A binder for this BLUF domain-containing protein faced a mixed chemical surface. Leucine, isoleucine and phenylalanine side chains lay among arginines, aspartates and serines, so covering the greasy groups risked stripping water from polar neighbours that would then need new partners. The binder here was a nanobody of 118 residues.

Target sequence: MLDRWFYISTSRLDETDAERHVGDIVAISVQRNRSLEVTGALLFTGRHFAQYIEGPPAAIAALQESILQDPRHQDIGTIACGSYPTRHFLTWSLGYAGPSRFVASKVEGALTDALKNRQGGAQALLHMLEQFAFPGSS

Starting nanobody: QVQLVESGGGLVQPGGSLRLSCAASGFTFSNSGMTWVRQAPGKGPEWIAVIYPGGSIFRTDSTKGRFTISRDNAKNTLYLQMTSLKPEDTALYYCAKDDGFNGPTDYRGPGTQVTVSS

Folding the sequences together gives this model.
Amino acid sequence: MLDRWFYISTSRLDETDAERHVGDIVAISVQRNRSLEVTGALLFTGRHFAQYIEGPPAAIAALQESILQDPRHQDIGTIACGSYPTRHFLTWSLGYAGPSRFVASKVEGALTDALKNRQGGAQALLHMLEQFAFPGSS
Amino acid sequence: QVQLVESGGGLVQPGGSLRLSCAASGFTFSNSGMTWVRQAPGKGPEWIAVIYPGGSIFRTDSTKGRFTISRDNAKNTLYLQMTSLKPEDTALYYCAKDDGFNGPTDYRGPGTQVTVSS
């Protein structure tokens, strides 16, 4: 059985830090998450983070503890959690919607729907994360 | 300000052992995940292992069974015990604070050189 955790949070990073984080974090974080058998996606819009992670229960618990204590974000809201037999993602990847205001506006809309627990909001946001995790899937 | 300083590297023969240390200051060490990473000349960084505050340990397959990560929270120190060293283990080894979703890259030490040569 796999655990999953899907959350949205408010970024405490400014625009300068955002570019640095997007540019250079991928190689280590991807290797770490691969070794933890954690798949999913992290999306950053400039104002919010949204992340879906899935994997072995011990790995998810350890990451959740670290993520909840991470000072680079606040107001962390869980959208979904639970135990599931199968994965939604093949790998773990980082997406950044900030450069395109059109893409960022669509993502912020889905974030708002999910945060307000509107019908289909969490599923719509998960679908957007899946699109960013598999570029070229249309 | 976060500070991490590695020590214990050096020149060893194949099959040898080393214990690396990483002294930490400027943050609450006992509440942070801590990671070892290595980088050989001309190669990208290779993640080795992480230890979290609750004691959970995760490690890469390439060094599993030869390298052991541990921590001493009373001394604010992270360790990497290396055994059965091979020439391909030659690299700069550095420790890093693991800050959850962004990984460890922004809060790391300058590293200690390990050279395995016959």
């Amino acid at each position: 059985m796999l655990d999953r955790w899907f959350y949205i949070s408010t970024s405490r990073l400014d625009e300068t830090d955002a570019e640095r984080h997007v540019g250079d974090i991928v190689a280590i974080s991807v290797q770490r998450n691969r070794s933890l058998e954690v798949t999913g996606a992290l999306l950053f819009t400039g104002r919010h983070f949204a992340q879906y992670i899935e994997g072995p229960p011990a790995a998810i618990a350890a990451l959740q503890e670290s993520i909840l204590q991470d000072p680079r974000h606040q107001d962390i809201g869980t959208i979904a959690c639970g135990s599931y037999p199968t994965r939604h993602f093949l790998t773990w990847s980082l997406g950044y919607a900030g450069p395109s205001r059109f893409v960022a506006s669509k993502v912020e809309g889905a974030l708002t729907d999910a945060l307000k627990n509107r019908q289909g909001g969490a599923q719509a946001l998960l679908h957007m994360l899946e699109q960013f995790a598999f570029p070229g899937s249309s | 300000q976060v500070q991490l300083v590695e020590s214990g590297g050096g020149l060893v023969q194949p099959g040898g052992s080393l214990r690396l240390s990483c002294a930490a200051s400027g943050f609450t060490f006992s509440n942070s995940g801590m990671t070892w990473v290595r980088q050989a000349p001309g190669k990208g960084p290779e993640w080795i292992a992480v230890i979290y505050p609750g004691g959970s340990i995760f490690r890469t397959d390439s060094t599993k069974g030869r390298f052991t990560i541990s921590r001493d929270n009373a001394k604010n120190t992270l360790y990497l015990q290396m055994t059965s060293l091979k020439p391909e283990d030659t690299a700069l080894y550095y420790c890093a604070k693991d800050d959850g979703f962004n990984g460890p890259t922004d809060y790391r030490g300058p590293g200690t050189q390990v050279t395995v040569s016959s």

All structures and binding outcomes were computed predictions, with no experiment behind them. Residues are numbered sequentially along each chain, not by an antibody scheme.

In the starting model, the nanobody's framework residues Val37, Pro45 and Trp47 lay against the target helix running through Ile28 and Leu36. From the binding loop CDR2, Tyr52 and Phe58 reached target Ala62 and Ala59, respectively. In CDR3, Phe101 met target Leu42 and Phe49, and Asp98 formed a salt bridge with target Arg32. Each mutant was compared with the baseline, the best design up to that point.

Introduced together, Phe58→Ile in CDR2 and Gly100→Tyr, Phe101→Ile and Thr105→Gln in CDR3 were a predicted setback for binding. The mutant could not be placed reliably on the target. Both phenylalanines had rested on hydrophobic target residues, so losing their rings was a plausible cause, but the substitutions could not be judged separately. The starting design remained the baseline.

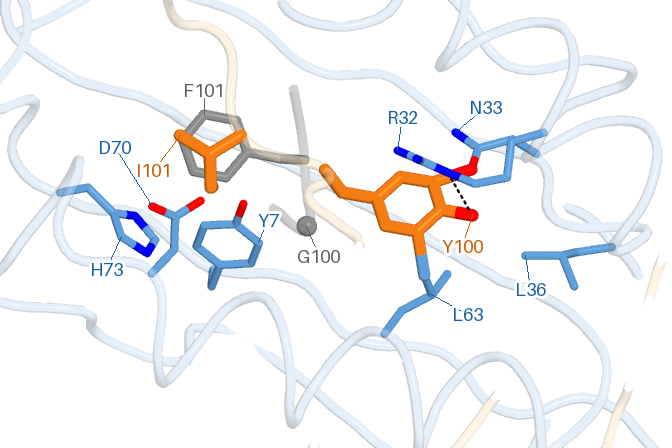
Phe101→Ile and Gly100→Tyr, with old side chains gray, new ones orange, and target residues including Tyr7, Arg32 and His73 blue. These views use one predicted model apiece and draw its polar contacts as dashes; the text follows the consensus of the predictions, so the two can differ.

There was reason to expect that Asn102→Ala with Pro104→Val, both in CDR3, made binding stronger. Ala102 kept the hydrogen bond to target Ser29, a backbone interaction, and added packing against target Ile25, a natural partner for a methyl group. Val104 only grazed target Ile28, where proline had packed, while binder Asp98 gained a hydrogen bond to target Ser66. Both substitutions were carried forward.

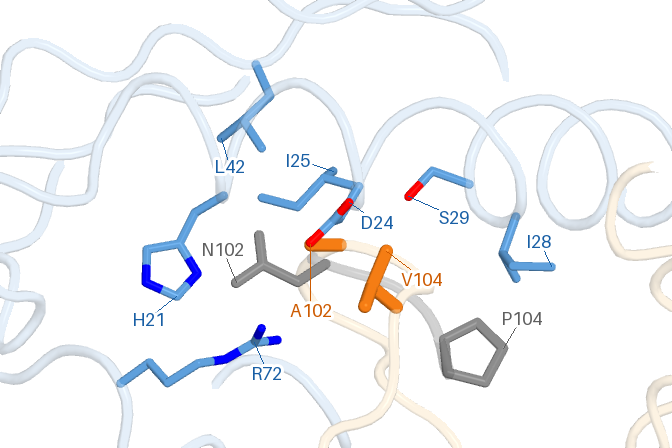
Asn102→Ala and Pro104→Val beside target Ile25, Ile28 and Ser29.

The modelled grip of the Phe101→Asn mutant loosened. The ring had sat among target Tyr7, Leu42, Phe49, Ile67, Asp70 and His73, and without it no dependable binding arrangement emerged. A short, polar amide was probably a poor filling for this largely hydrophobic pocket, and Phe101 stayed.

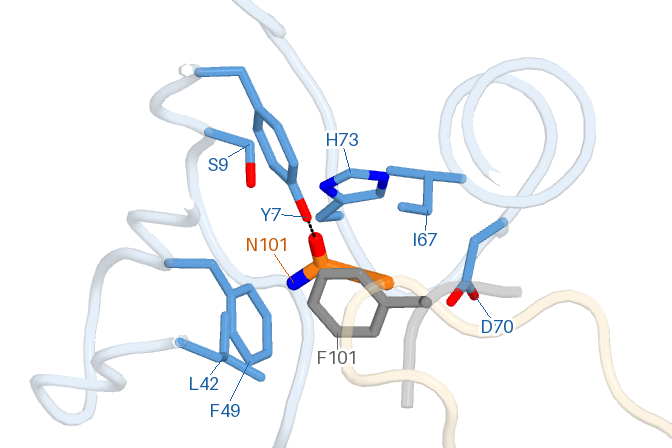
Phe101→Asn among target Tyr7, Leu42, Phe49 and His73.

The binder bearing Asn31→Arg, Ser56→Arg, Arg59→Asn and Ala102→Gly was predicted to engage the target about as tightly as the baseline did. Binder positions 31 in CDR1 and 59 in CDR2 remained at the fringe, while Arg56 in CDR2 settled against target Ala58. Gly102 gave up alanine's contacts with target Ile25 and Ser29, but binder Phe101 picked up a backbone hydrogen bond to that serine. Gains and losses may have cancelled, and the baseline was unchanged.

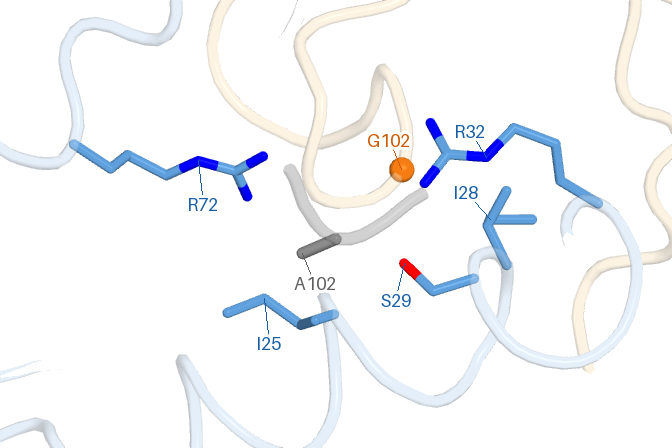
Ala102→Gly near target Ile25, Ser29 and Arg32.

The mutant with Thr28→Ile, Gly100→His, Ala102→Pro and Thr105→Ile was built from the baseline, and it was the stronger binder in the prediction. Gly100 had offered a backbone hydrogen bond to target Arg32. Histidine, whose ring can both bond and pack, instead hydrogen-bonded to target Ser66 and lay against it and Ile67. Pro102 reached the hydrophobic target residues Val22, Phe44 and Phe49, and may also have stiffened CDR3. The new isoleucines made little or no contact, which pointed to positions 100 and 102 without proving their role. All four substitutions were kept.

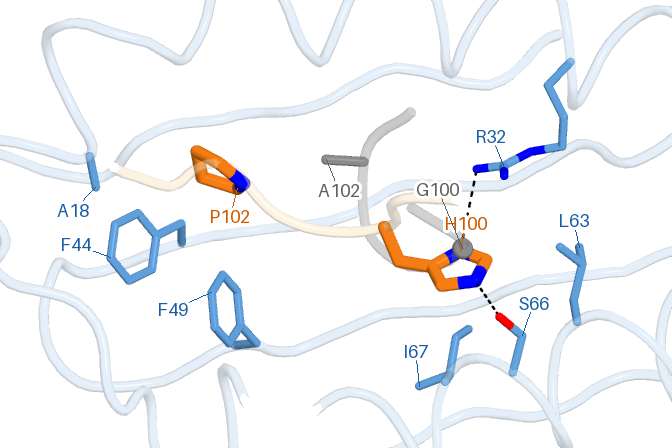
Ala102→Pro and Gly100→His near target Phe44, Phe49 and Ser66, with the old binder laid onto the new pose.

For this binder, Gly103→Leu was predicted to help binding. Glycine had merely brushed target His21, whereas leucine extended from CDR3 onto target Phe44 and Leu94, probably burying nonpolar surface that glycine could not cover. Binder His100 also gained packing with target Asp70, and Pro102 with target Ser29. This mutant became the baseline.

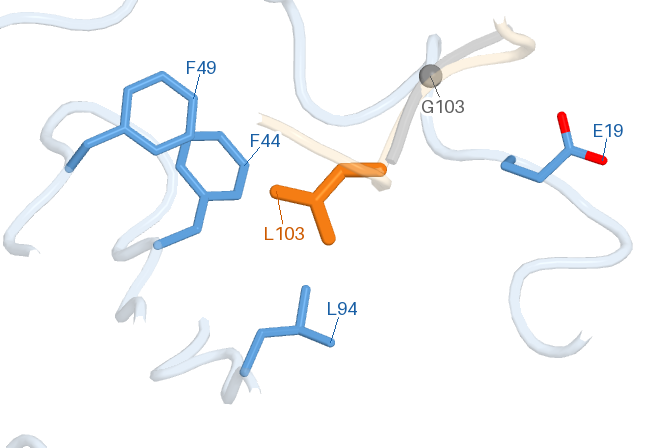
Gly103→Leu near target Phe44, Phe49 and Leu94, with the old binder laid onto the new pose.

Introduced alone, His100→Gly was a large setback for predicted binding. The reversion removed the side chain that had engaged target Ser66, Ile67 and Asp70, and no convincing complex formed. Glycine had served in earlier baselines, so the remodelled loop had apparently come to rely on histidine, which was retained.

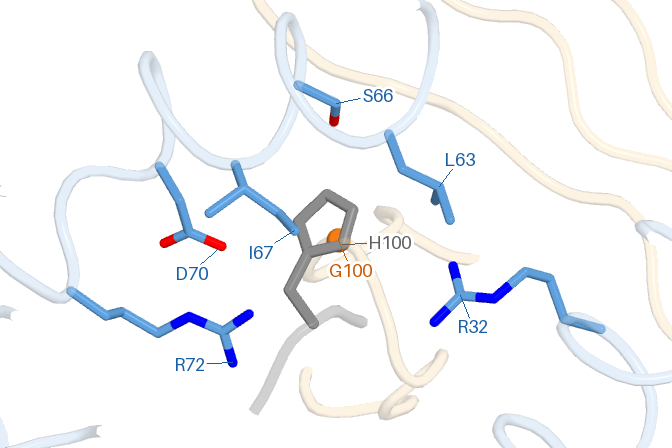
His100→Gly near target Ser66, Ile67 and Asp70, with the mutant laid onto the earlier design's pose.

There was reason to expect that Phe58→Ile made binding much weaker. This CDR2 ring had spanned target Leu36, Ala59 and Ala62, and the mutant had no well-defined position on the target. Isoleucine is also hydrophobic, so the reach and flat face of phenylalanine probably mattered. Phe58 stayed.

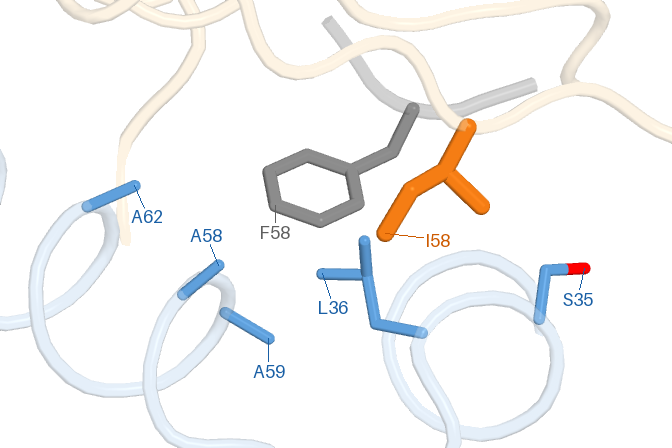
Phe58→Ile beside target Leu36, Ala59 and Ala62.

The computed grip of the Pro102→Ile mutant loosened sharply. In the current baseline, proline nestled among target Ile25, Val26, Ser29, Trp92 and Leu94. Isoleucine kept Ile25 and Leu94 but traded the others for Ala18 and Phe44. Meanwhile, binder Asp99 lost its backbone hydrogen bond to target Ser29 and approached the like charge of target Asp70. This suggested that proline shaped the surrounding loop, and it was kept.

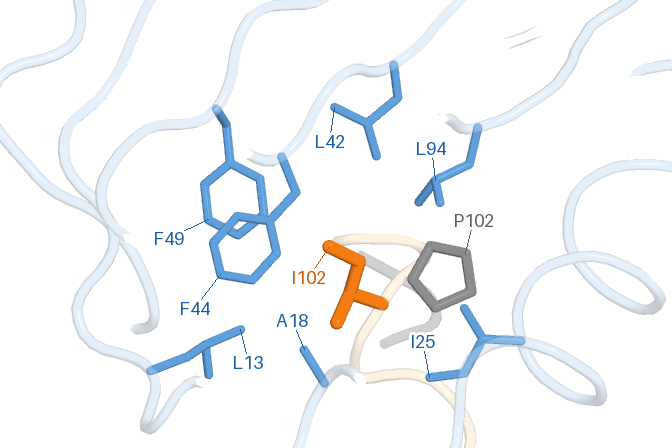
Pro102→Ile among target Ala18, Ile25, Phe44 and Leu94.

The binder bearing Tyr52→Phe and Leu103→Pro was predicted to engage the target far less tightly than the baseline did. Phe52 preserved tyrosine's packing but lacked the hydroxyl for a hydrogen bond to target Arg32. Pro103 touched target Ile25 in place of Phe44 and Leu94. Either loss could have mattered, and neither substitution was adopted.

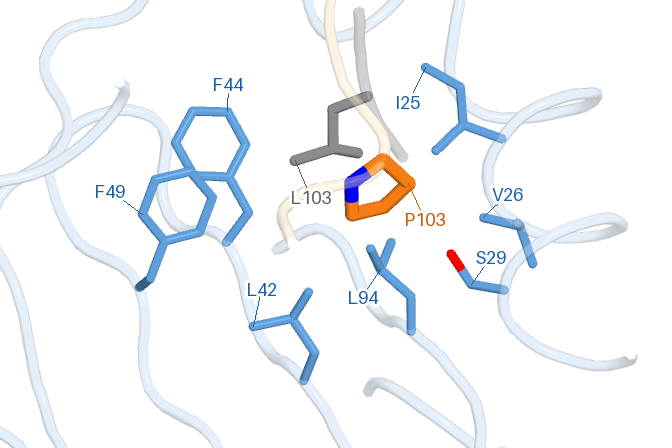
Leu103→Pro near target Ile25, Phe44 and Leu94.

The Pro102→Leu mutant, built from the same baseline, was modelled as much the weaker binder. Of proline's target partners, leucine held only Ile25, and binder His100 lost its hydrogen bond to target Ser66. As with isoleucine, a larger hydrophobic side chain seemed unable to replace a compact ring that restrains the backbone. Pro102 remained.

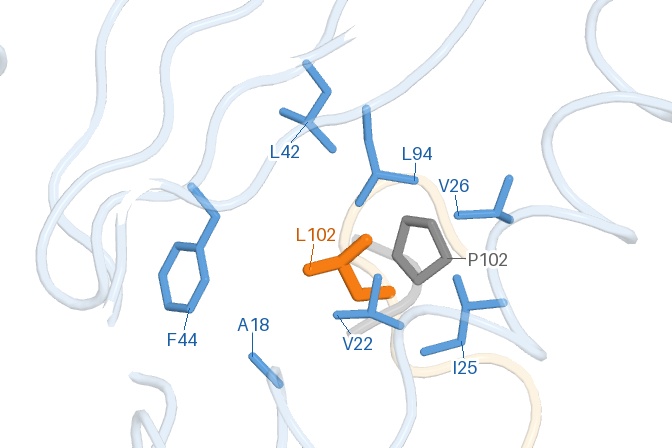
Pro102→Leu near target Ile25, Val26 and Leu94.

For this binder, His100→Phe with Pro102→Ala greatly hindered predicted binding. No trustworthy complex was obtained, leaving only the old contacts to reason from. Phenylalanine could not supply histidine's hydrogen bond to target Ser66, and alanine offered less surface and rigidity than proline beside target Val26 and Trp92. The pair was discarded.

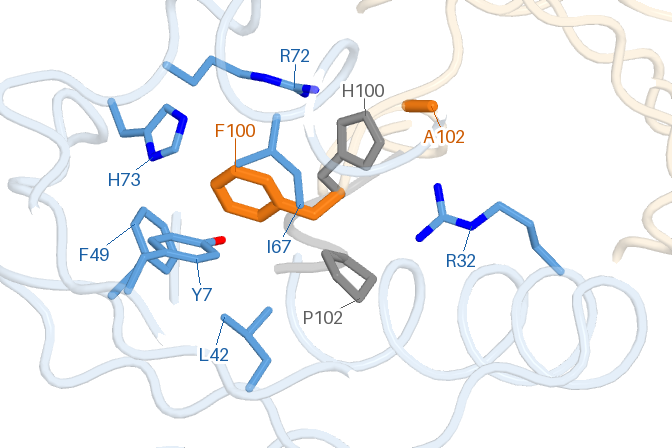
His100→Phe and Pro102→Ala with target Arg32, Phe49 and Ile67.

Introduced into the baseline, Phe101→Gln was a severe setback for computed binding. Glutamine still lay against target Leu42, Phe49 and His73, and even hydrogen-bonded to Tyr7 and His73. However, the ring's packing with target Asp70 and Arg72 disappeared, as did the bond from binder Tyr52 to target Arg32. The new hydrogen bonds probably failed to repay the cost of burying an amide, and Phe101 was kept.

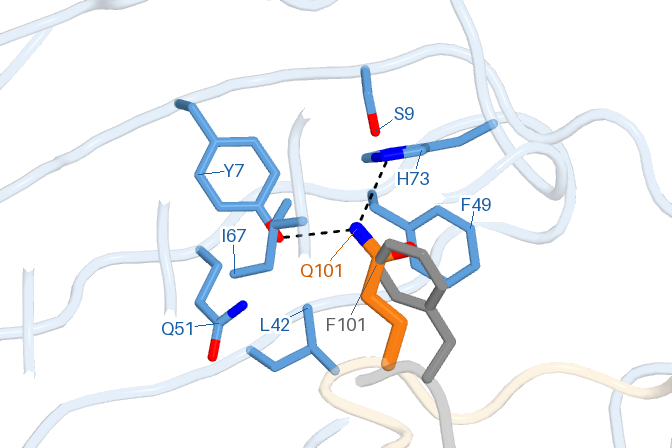
Phe101→Gln among target Tyr7, Leu42, Phe49 and His73.

There was reason to expect that Asp99→Trp, Phe101→Leu, Leu103→Lys and Val104→Asn together made binding weaker. Leu101 retained the ring's packing partners, but Trp99 forfeited a salt bridge with target Arg72 while gaining contact with target Ile28. Lys103 left target Phe44 and Leu94, an unsuitable patch for a charge, and Asn104 left target Leu13 and Asp17; both met target His21 instead. No single cause could be isolated, and the baseline stood.

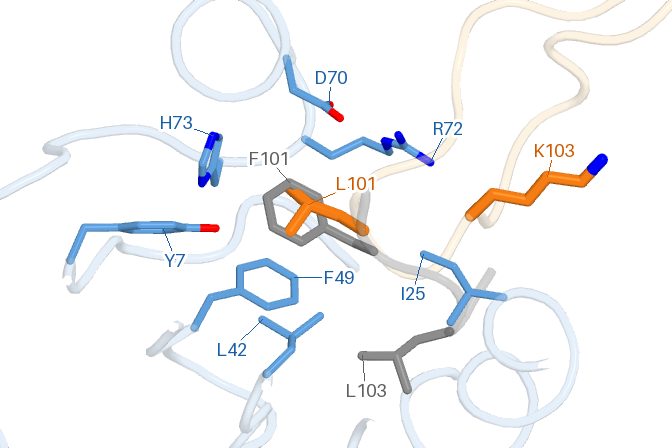
Phe101→Leu and Leu103→Lys with target Ile25, Leu42, Phe49 and Arg72.

The predicted grip of the mutant with Phe101→Leu alone loosened greatly. Leucine stayed in the pocket but no longer reached target Leu42, and binder Tyr52, Phe58 and Pro102 lost contact with target Arg32, Ala62 and Val26, respectively. The aromatic ring, which was retained, seemed to help seat the wider interface. The contacts did not clearly explain why leucine fared worse alone than in the preceding combination.

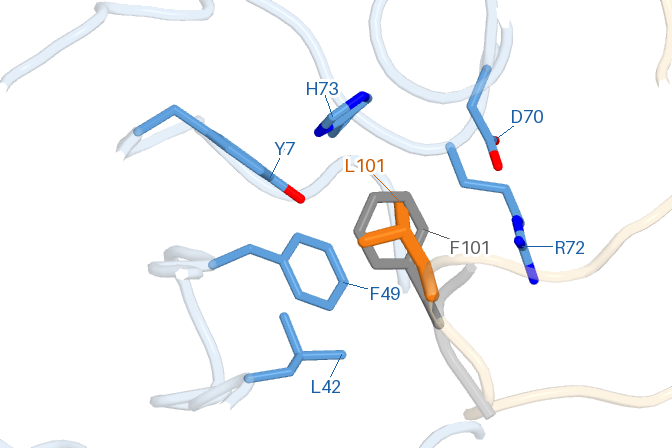
Phe101→Leu among target Leu42, Phe49, Arg72 and His73.

The binder bearing Asp99→Arg and Phe101→Ile was expected to engage the target far less tightly than the baseline did. Charge reversal replaced the salt bridge to target Arg72 with a likely repulsion. Ile101 found target Tyr7 and Ile67 but lost Asp70, Arg72 and His73, while binder His100 switched its hydrogen bonding from target Ser66 to Arg32 and Gln51. Neither substitution was carried forward.

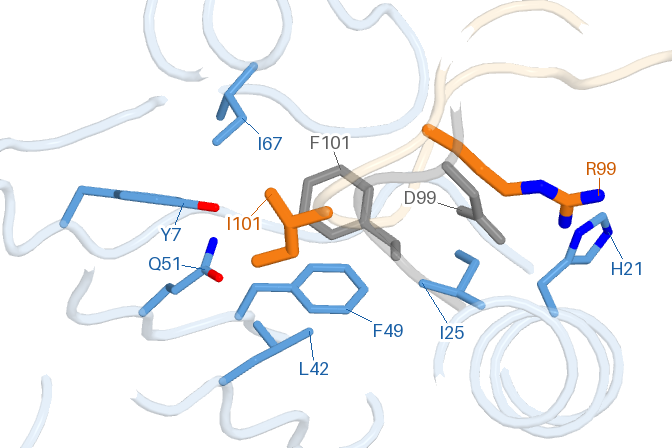
Phe101→Ile and Asp99→Arg with target Tyr7, Leu42, Phe49 and Ile67.

The mutant with Tyr52→Trp, His100→Gln, Val104→Arg and Asp106→Tyr was built from the baseline, and it was predicted to be much the weaker binder. Its placement on the target was too uncertain to interpret. Replacing the side chains that bonded to target Arg32 and Ser66, Tyr52 and His100, may have contributed, whereas binder Asp106 had made only glancing contact. The baseline was retained.

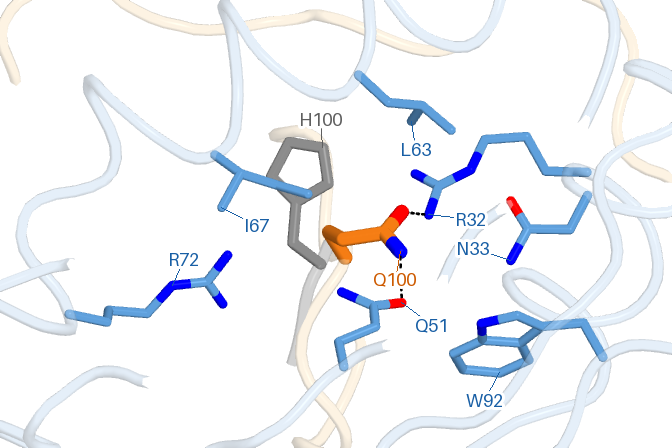
His100→Gln near target Arg32, Gln51, Leu63 and Ile67.

For this binder, Ser32→Phe helped predicted binding. The CDR1 serine had no lasting contact, whereas phenylalanine lay against target Pro71, although binder Asn31 lost its packing with target Gln69. Aromatic faces pair well with proline rings, and this one probably widened the interface while leaving its centre intact. The substitution was kept.

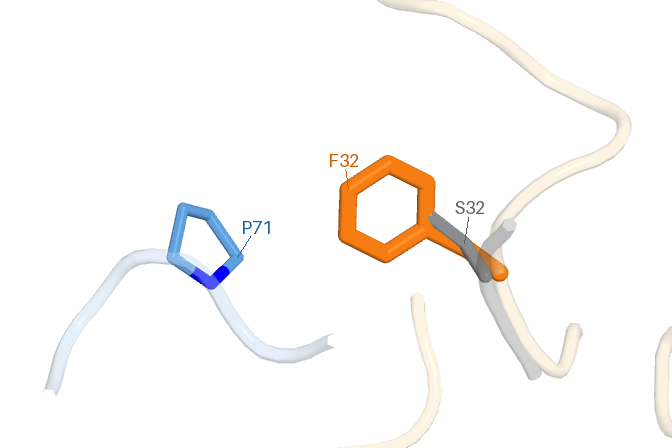
Ser32→Phe beside target Pro71.

That mutant was the best design overall, with far better predicted binding than the start. It carried Thr28→Ile, Ser32→Phe, Gly100→His, Asn102→Pro, Gly103→Leu, Pro104→Val and Thr105→Ile.

Final nanobody: QVQLVESGGGLVQPGGSLRLSCAASGFIFSNFGMTWVRQAPGKGPEWIAVIYPGGSIFRTDSTKGRFTISRDNAKNTLYLQMTSLKPEDTALYYCAKDDHFPLVIDYRGPGTQVTVSS

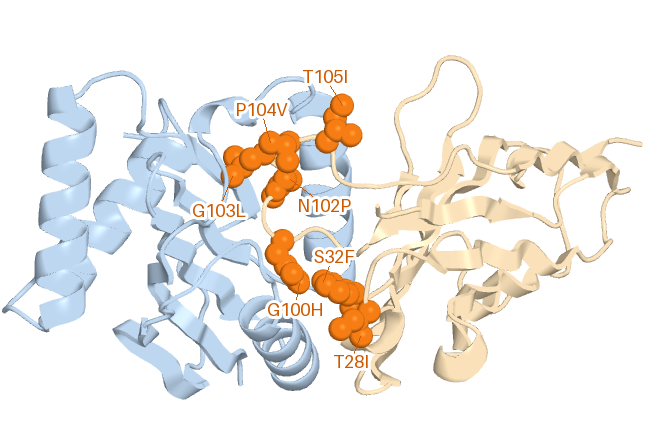
The final complex, with the target pale blue, the binder pale orange, and side chains that differ from the start as orange spheres.

The predictions favored a binder whose CDR3 carried the centre of the interface. They preferred histidine at 100 to bond with target Ser66, phenylalanine at 101 to fill the pocket by target Leu42 and Phe49, compact proline at 102, and hydrophobic leucine at 103 to cover target Phe44 and Leu94. Aromatic rings at binder positions 58 and 32 added support, against target Leu36 and Pro71 respectively. Binder Tyr52 and Asp99 suited target Arg32 and Arg72, although neither was changed alone, and Asp98 and the framework contacts went untested.

The predictions disfavored aliphatic or polar replacements for Phe101, isoleucine at 58, bulkier side chains at 102 and a return to glycine at 100. With less certainty, they also argued against positive charge at 99 or 103. Hydrophobic additions were favored where they reached uncovered target surface, but similar greasiness did not make up for removing a ring that already fitted.